# Fitting a minibinder to HndA

A phenylalanine sits next to a tyrosine on the surface of NADP-reducing hydrogenase subunit HndA, offering a broad aromatic ring for a partner to lean on. HndA is our target, and the binder is a 66-residue miniprotein. All structures and binding outcomes here are computed predictions, with nothing measured in the lab.

Target sequence: MALAAAHSIGLTQRQAIDQLINDHRGRPGALLTVLERIQEAQPRKFLPAEVLRYVAAAMRIPLSRVFSVVTFYAFFNLTPQGDNTVCICRGTACHTRGSRDLLERLKLELGLTDTGPGEGSADKVSLTTPDSRFTVRTVACFGQCALAPVVEINRNIHGHMNEREMHKAIQALR

Starting binder: GNYSWEQIKKLLKEYNIPVDYAEIEKAYKEAKKGPPEAFRALKNRLAYYMRGNHEAKERLHDILHQ

The binder's fourth helix lies across target Phe72 and Tyr73 and reaches the patch from Pro28 to Glu36. Its third helix meets the same rings, along with target Asp123, Cys141 and Gln144. In each step, a script makes substitutions in the working design, meaning the best binder so far.

## Along the two contact helices

Problem 1: Is predicted binding increased, decreased or unchanged with alanine in place of Glu37, lysine in place of Arg45 and arginine in place of Glu55?

Solution: Decreased, so the starting design stays. Position 37 loses a marginal contact, position 45 still grazes target Cys141, Gly143 and Cys145, and position 55 still rests on target Pro28. These small differences do not explain the decline.

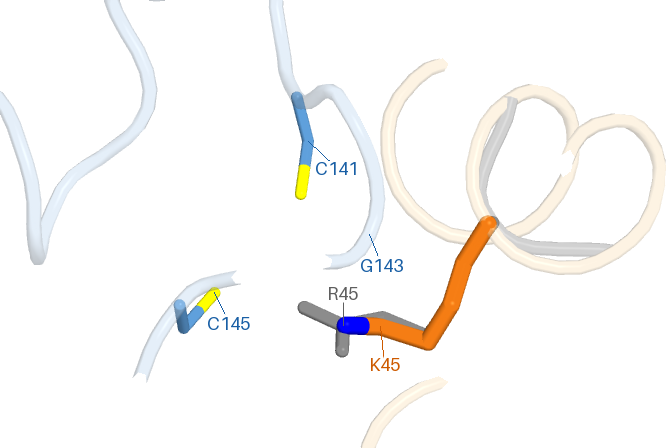
Lysine in place of Arg45 near target Cys141, Gly143 and Cys145, with the old side chain gray, the new one orange and target residues blue. Each close-up shows one of several predicted models, with close polar atoms joined by dashes; some don't hold up in repeat predictions, and the text doesn't count them.

Problem 2: Should we worry about aspartate in place of both Glu37 and Lys57?

Solution: Yes, binding is predicted to worsen sharply, and the binder cannot be placed reliably. Lys57 lies against target Leu32 and Tyr73, where a short, charged aspartate probably fits poorly, though the substitution at 37 may contribute.

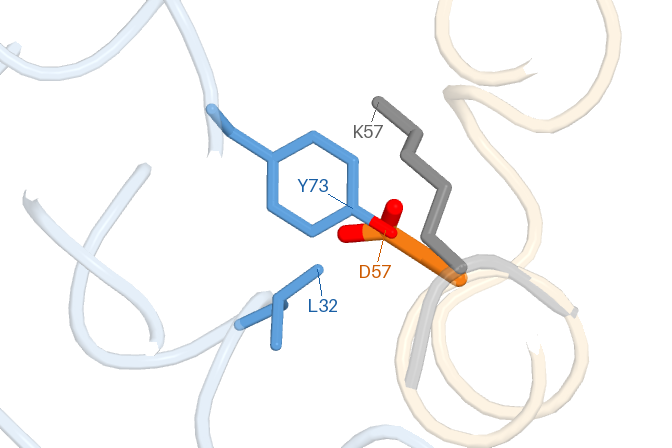
Aspartate in place of Lys57, overlaid on the earlier pose beside target Leu32 and Tyr73.

Problem 3: What does proline in place of Glu58 do to binding?

Solution: It severely impairs predicted binding, leaving no trustworthy pose. Glu58 touches target Gly29 and Leu32 and hydrogen-bonds to the backbone of target Leu31. Proline removes that bonding group and, lacking a backbone NH, may also distort the fourth helix.

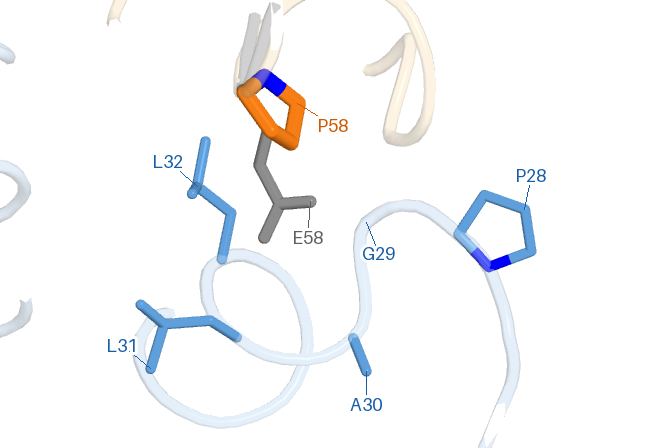
Proline in place of Glu58, overlaid on the earlier pose beside target Pro28 through Leu32.

Problem 4: With methionine in place of Asn44 and lysine in place of His61, does the variant bind more tightly than the working design?

Solution: No, it is predicted to bind far less tightly, and its placement is uncertain. Asn44 hydrogen-bonds to target Asp123, while His61 bonds to target Ser68 and nestles against Val69 and Phe72. Either flexible replacement could upset that fit.

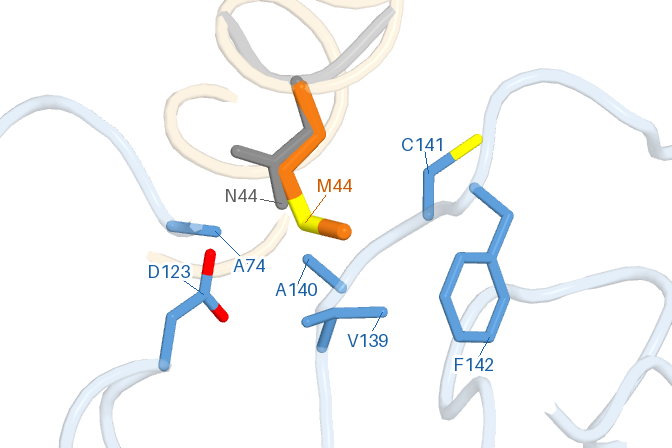
Methionine in place of Asn44, overlaid on the earlier pose near target Asp123 and Val139 through Phe142.

Problem 5: What is the verdict on glutamate in place of Arg45 and lysine in place of Tyr48: tighter, looser or the same?

Solution: Much looser, by prediction, with no dependable pose. Tyr48 rests on target Gln144 and hydrogen-bonds to it, whereas Arg45 only brushes the target. Losing the tyrosine is a plausible cause, but the charge reversal cannot be excluded.

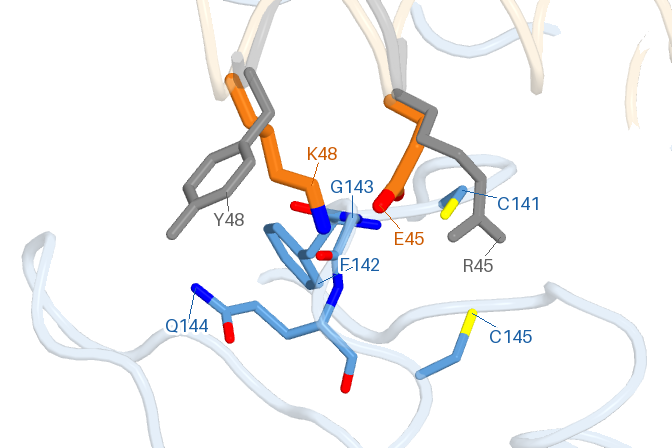
Lysine in place of Tyr48 and glutamate in place of Arg45, overlaid on the earlier pose beside target Cys141 through Cys145.

## Around target Leu32 and Tyr73

Problem 6: How should we classify the effect on binding of arginine in place of Lys43, phenylalanine in place of Tyr48 and tyrosine in place of Lys57?

Solution: As a large predicted decrease, without a reliable complex to inspect. The original residues hydrogen-bond to target Phe72, Gln144 and Tyr73, respectively. Even conservative swaps alter reach or remove a hydroxyl, so any of these could be responsible.

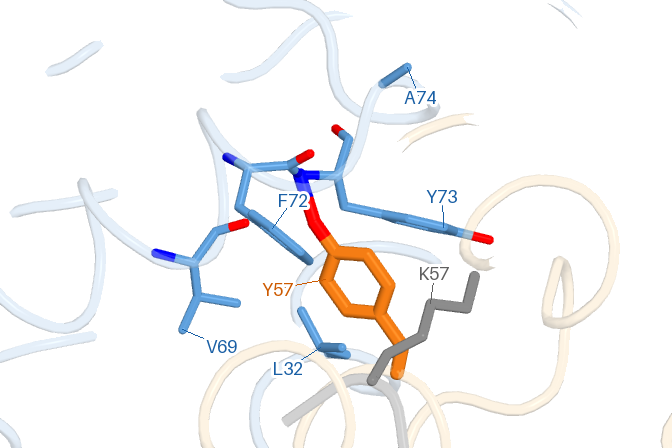
Tyrosine in place of Lys57, with target Leu32, Val69, Phe72, Tyr73 and Ala74.

Problem 7: Should we worry that leucine in place of Lys57 might wreck binding?

Solution: No, it is predicted to enhance binding, and Leu57 joins the working design. It keeps lysine's contacts with target Leu32 and Tyr73, including the backbone hydrogen bond, and adds target Phe75. Leucine probably suits this greasy patch because it brings no charge to bury.

Nearby, binder Leu60 and His61 gain contacts with target Tyr73. Binder Glu58 trades its bond to target Leu31 for a salt bridge with target Arg65.

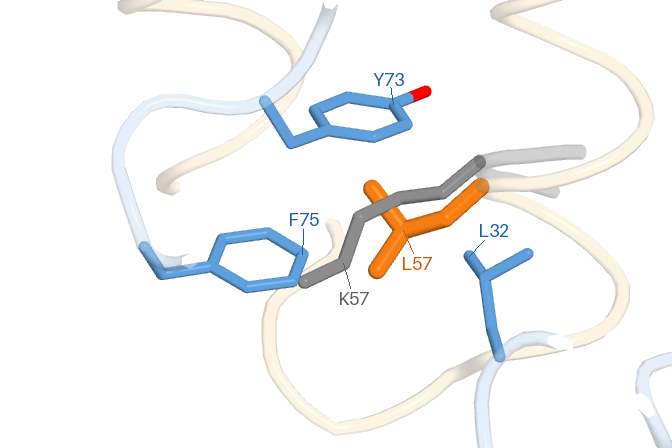
Leucine in place of Lys57, with target Leu32, Tyr73 and Phe75.

Problem 8: What happens to binding with isoleucine in place of Ala47 and arginine in place of His54?

Solution: Predicted binding is badly impaired. His54 fits against target Gly29, Leu32, Thr33 and Glu36, hydrogen-bonding to the last two. Arginine manages only Leu32 and a salt bridge to Glu36. Although Ile47 adds target Phe72, binder Glu58, Leu60 and His61 lose their recent gains, suggesting that the extra bulk unsettles the fourth helix.

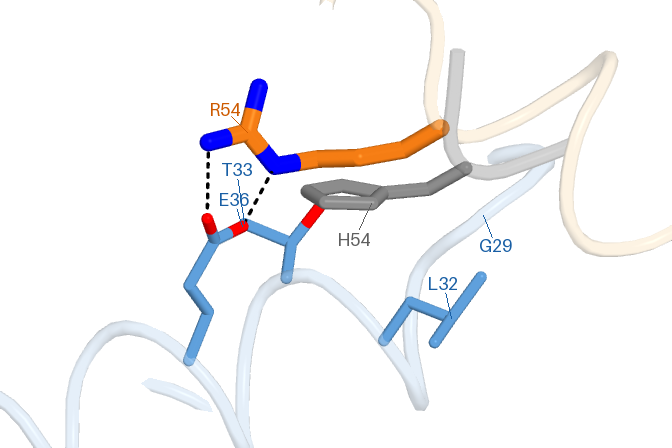
Arginine in place of His54, with target Gly29, Leu32, Thr33 and Glu36.

Problem 9: Does a variant with valine in place of Leu60 and glycine in place of His61 bind more tightly than the working design?

Solution: No, less tightly in the prediction. Valine falls short of target Tyr73, and glycine gives up histidine's hold on target Ser68 and Val69, only skimming the aromatic pair. Binder Ala47, Leu57 and Glu58 also lose contacts, so the smaller residues seem to leave the interface underfilled.

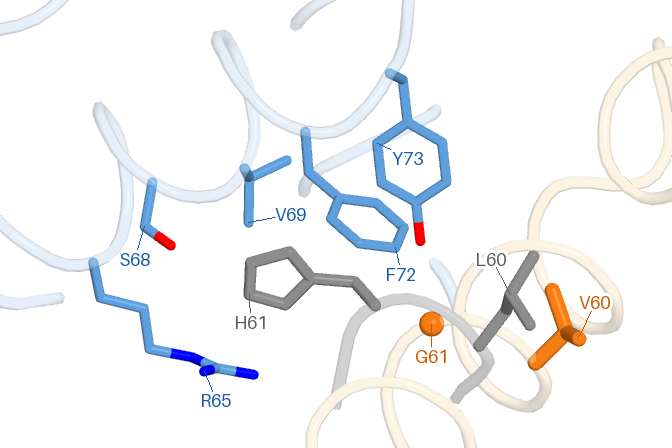
Glycine in place of His61 and valine in place of Leu60, with target Arg65, Ser68, Val69, Phe72 and Tyr73.

## The flanks, near target Asp123 and Pro28

Problem 10: Tighter, looser or the same with lysine in place of Asn44 and leucine in place of Glu55?

Solution: Far looser, as modelled, and in a different pose. Asn44 has only glancing contacts in the working design, while Lys44 reaches target Phe72 and forms a salt bridge with target Asp123. Position 55 loses target Pro28. A new salt bridge evidently need not mean a better interface overall.

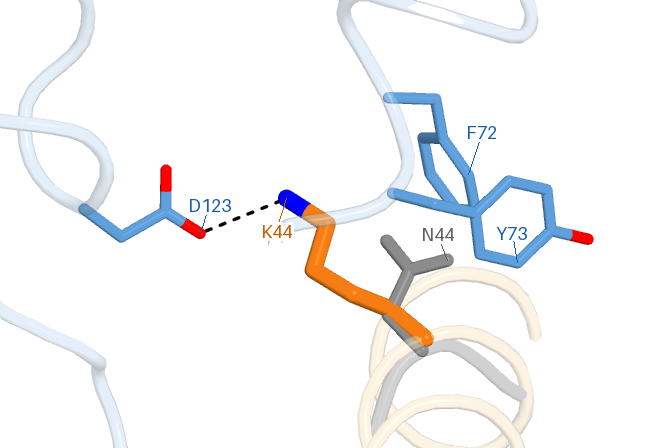
Lysine in place of Asn44 near target Phe72, Tyr73 and Asp123, with the old binder overlaid on the new pose.

Problem 11: Does binding increase, decrease or hold steady with serine in place of Asn44, phenylalanine in place of Leu57 and aspartate in place of Glu58?

Solution: Predicted binding decreases steeply, and no convincing pose emerges. Phenylalanine may crowd leucine's niche among target Leu32, Tyr73 and Phe75, and aspartate may be too short to reach target Arg65. Neither idea is tested separately.

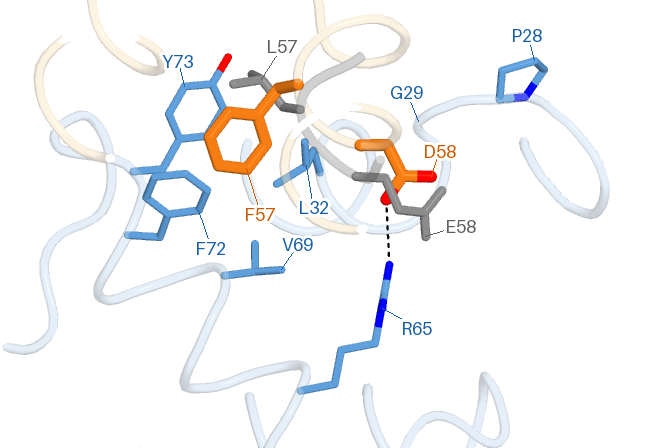
Phenylalanine in place of Leu57 and aspartate in place of Glu58, with target residues including Leu32, Arg65 and Tyr73.

Problem 12: Is there reason to worry about aspartate in place of Asn44 and glutamine in place of Arg45?

Solution: No, binding is expected to improve, and both enter the working design. Where asparagine only grazes the surface, Asp44 hydrogen-bonds to the backbone of target Ala140 and sits against Cys141. Gln45 keeps arginine's contacts with target Cys141 and Gly143. A short carboxylate is a good partner for a backbone NH, which may explain the gain, but the credit belongs to the pair.

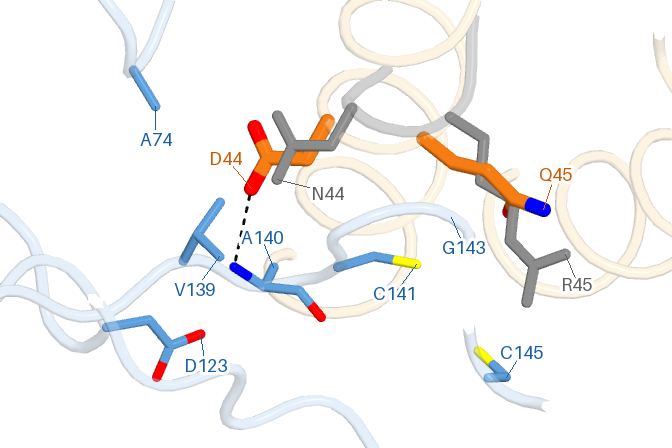
Aspartate in place of Asn44 and glutamine in place of Arg45, with target residues including Ala140, Cys141 and Gly143.

## Target Phe72 and the surrounding surface

Problem 13: What does phenylalanine in place of His61 do to binding?

Solution: It leaves predicted binding about unchanged, so His61 stays. The new ring retains the packing on target Ser68, Val69, Phe72 and Tyr73 and adds Arg65. However, binder positions 61 and 65 lose their hydrogen bonds to target Ser68, and binder Glu58 loses its salt bridge. Gains and losses may roughly cancel.

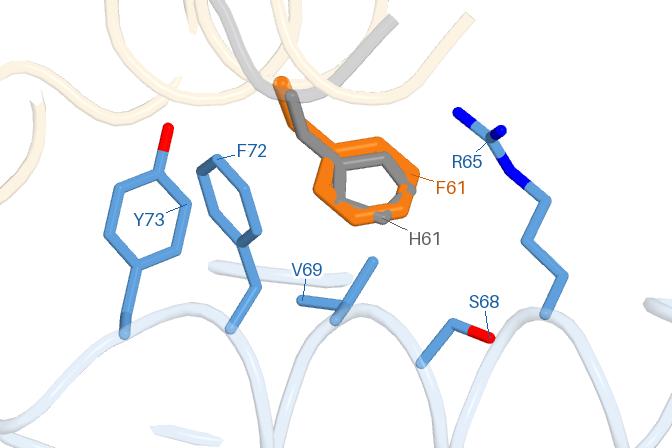
Phenylalanine in place of His61, with target Arg65, Ser68, Val69, Phe72 and Tyr73.

Problem 14: Do proline in place of Arg40 and aspartate in place of Leu64 give tighter binding than the working design?

Solution: No, computed binding is weaker. Proline touches target Ala122 and Asp123 but loses arginine's salt bridge to the latter. Aspartate puts a charge against target Phe72, where leucine offers hydrocarbon, and binder His61 loses target Tyr73. Either substitution could account for the cost.

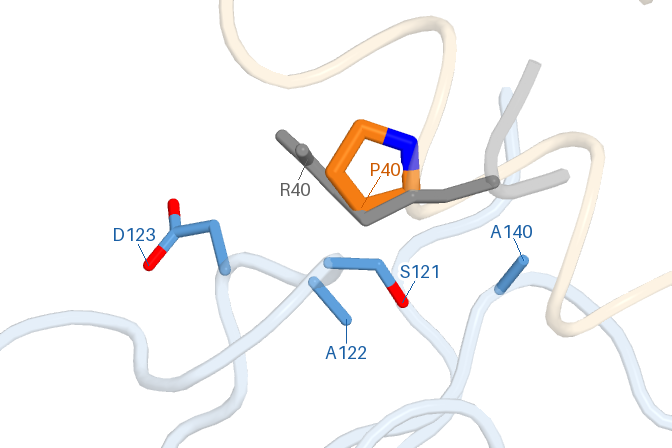
Proline in place of Arg40, with target Ser121, Ala122, Asp123 and Ala140.

Problem 15: What is the verdict on valine in place of Ala41 together with phenylalanine in place of His61?

Solution: About the same predicted binding, so neither is kept. Valine settles against target Ala140 and Cys141, which alanine hardly reaches, and Phe61 makes the same trade as in step 13. The added contact at 41 brings no evident benefit.

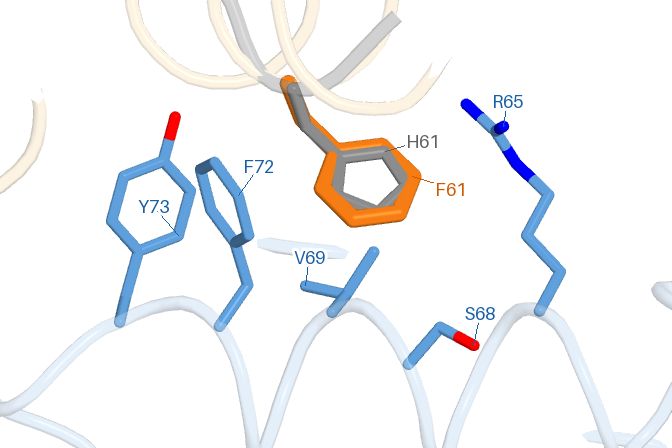
Phenylalanine in place of His61, beside target Arg65, Ser68, Val69, Phe72 and Tyr73.

Problem 16: Is binding increased, decreased or unchanged with glutamine in place of Glu37, aspartate in place of Glu55 and phenylalanine in place of Leu57?

Solution: Greatly decreased in the prediction, with the pose unresolved. Glu37 has no stable contact to lose, while Glu55 touches target Pro28. Every variant with a ring at 57 fares poorly, hinting at limited room beside target Leu32 and Tyr73, though each carries other substitutions.

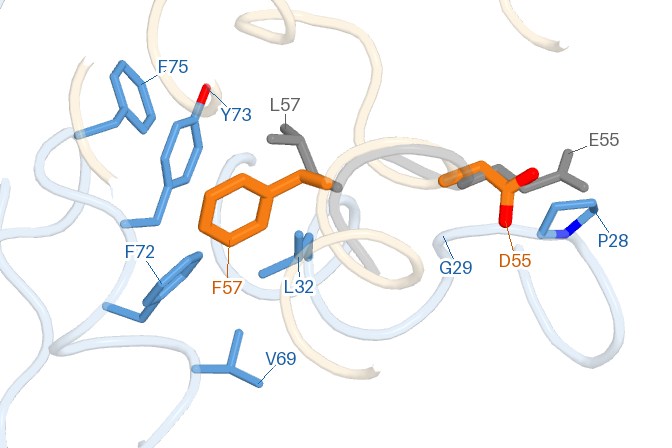
Phenylalanine in place of Leu57 and aspartate in place of Glu55, with target residues including Pro28, Leu32, Tyr73 and Phe75.

## From the aromatic pair to the target's Cys141 loop

Problem 17: Should we worry about lysine in place of Tyr49 and phenylalanine in place of both His61 and Leu64?

Solution: No, predicted binding improves, and all three join the working design. Lys49 keeps the hydrogen bond to the backbone of target Gly143 and now also presses against that residue. Phe61 repeats its earlier trade, and Phe64 takes over leucine's contact with target Phe72. Binder Leu60 loses target Tyr73, but binder Arg51 gains target Phe75 and a salt bridge to Glu152, despite approaching the target's like-charged Arg155.

Since Phe61 alone is neutral, the gain probably needs Lys49, Phe64 or both.

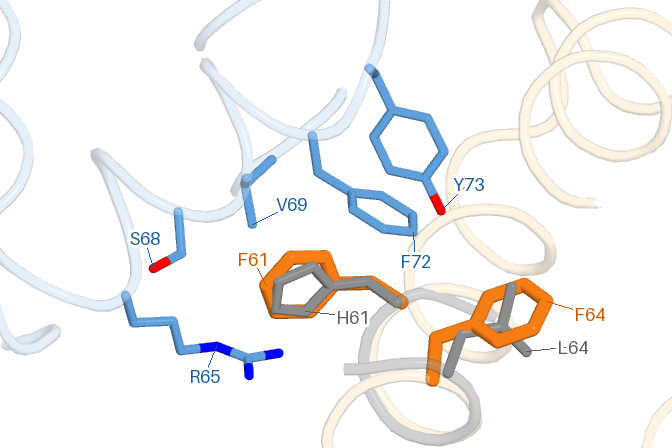
Phenylalanine in place of both His61 and Leu64, with target Arg65, Ser68, Val69, Phe72 and Tyr73.

Problem 18: What does leucine in place of Asp44 do to binding?

Solution: It impairs predicted binding, so Asp44 stays. Leucine touches more of the target, from Val139 to Phe142, but forfeits the hydrogen bond to Ala140. Binder Lys49 loses its packing on target Gly143, and binder Arg51 loses target Phe75 and Glu152. A well-placed polar bond appears to matter more here than extra hydrophobic contact.

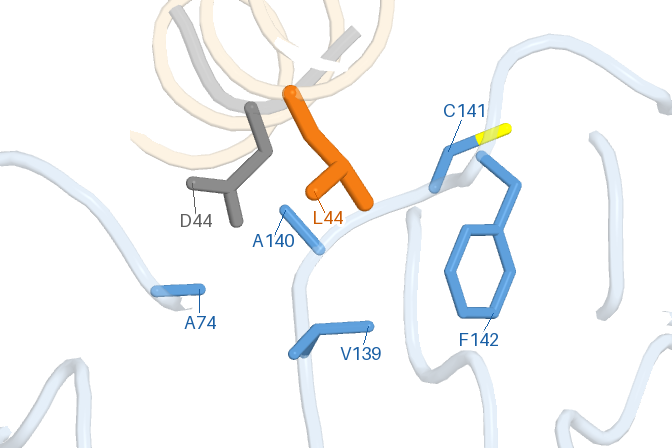
Leucine in place of Asp44, with target Ala74 and Val139 through Phe142.

## The whole interface

The best design overall comes from step 17 and is predicted to bind far better than the start, with a confidently modelled interface. It carries Asp44, Gln45, Lys49, Leu57, Phe61 and Phe64.

Final binder: GNYSWEQIKKLLKEYNIPVDYAEIEKAYKEAKKGPPEAFRALKDQLAYKMRGNHEALERLFDIFHQ

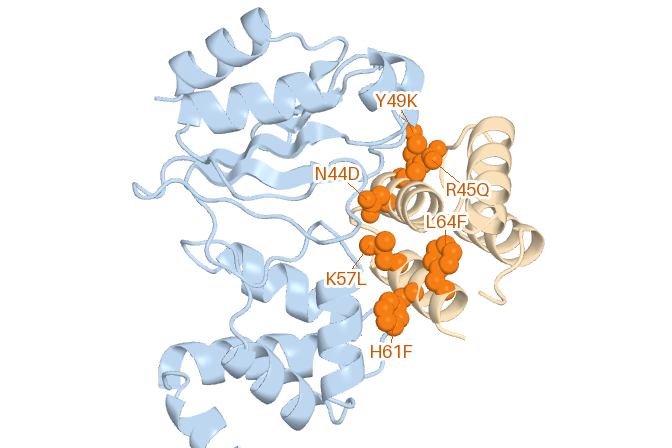
The final complex, with the target pale blue, the binder pale orange and side chains that differ from the start as orange spheres.

At the centre, the predictions favor hydrophobic cover for target Leu32, Phe72, Tyr73 and Phe75. Leucine at binder position 57 has the clearest support, as the only substitution that helps alone. Position 61 takes a ring, either histidine or phenylalanine, and position 64 takes leucine or phenylalanine.

Around that centre, they favor polar groups with the reach to meet a partner. Binder Lys43, Asp44 and Lys49 bond to the target backbone at Phe72, Ala140 and Gly143, and binder His54 bonds to target Thr33 and Glu36. Binder Glu58 meets target Gly29, while binder Arg51 and Asp62 form salt bridges with target Glu152 and Arg65. Binder Tyr48, now resting on target Phe142, also looks worth keeping.

The predictions argue directly against proline at binder position 58 and leucine in place of Asp44. With less certainty, because these come in combinations, they also disfavor aspartate or an aromatic ring at 57, glycine or lysine at 61, arginine at 54 and aspartate at 64.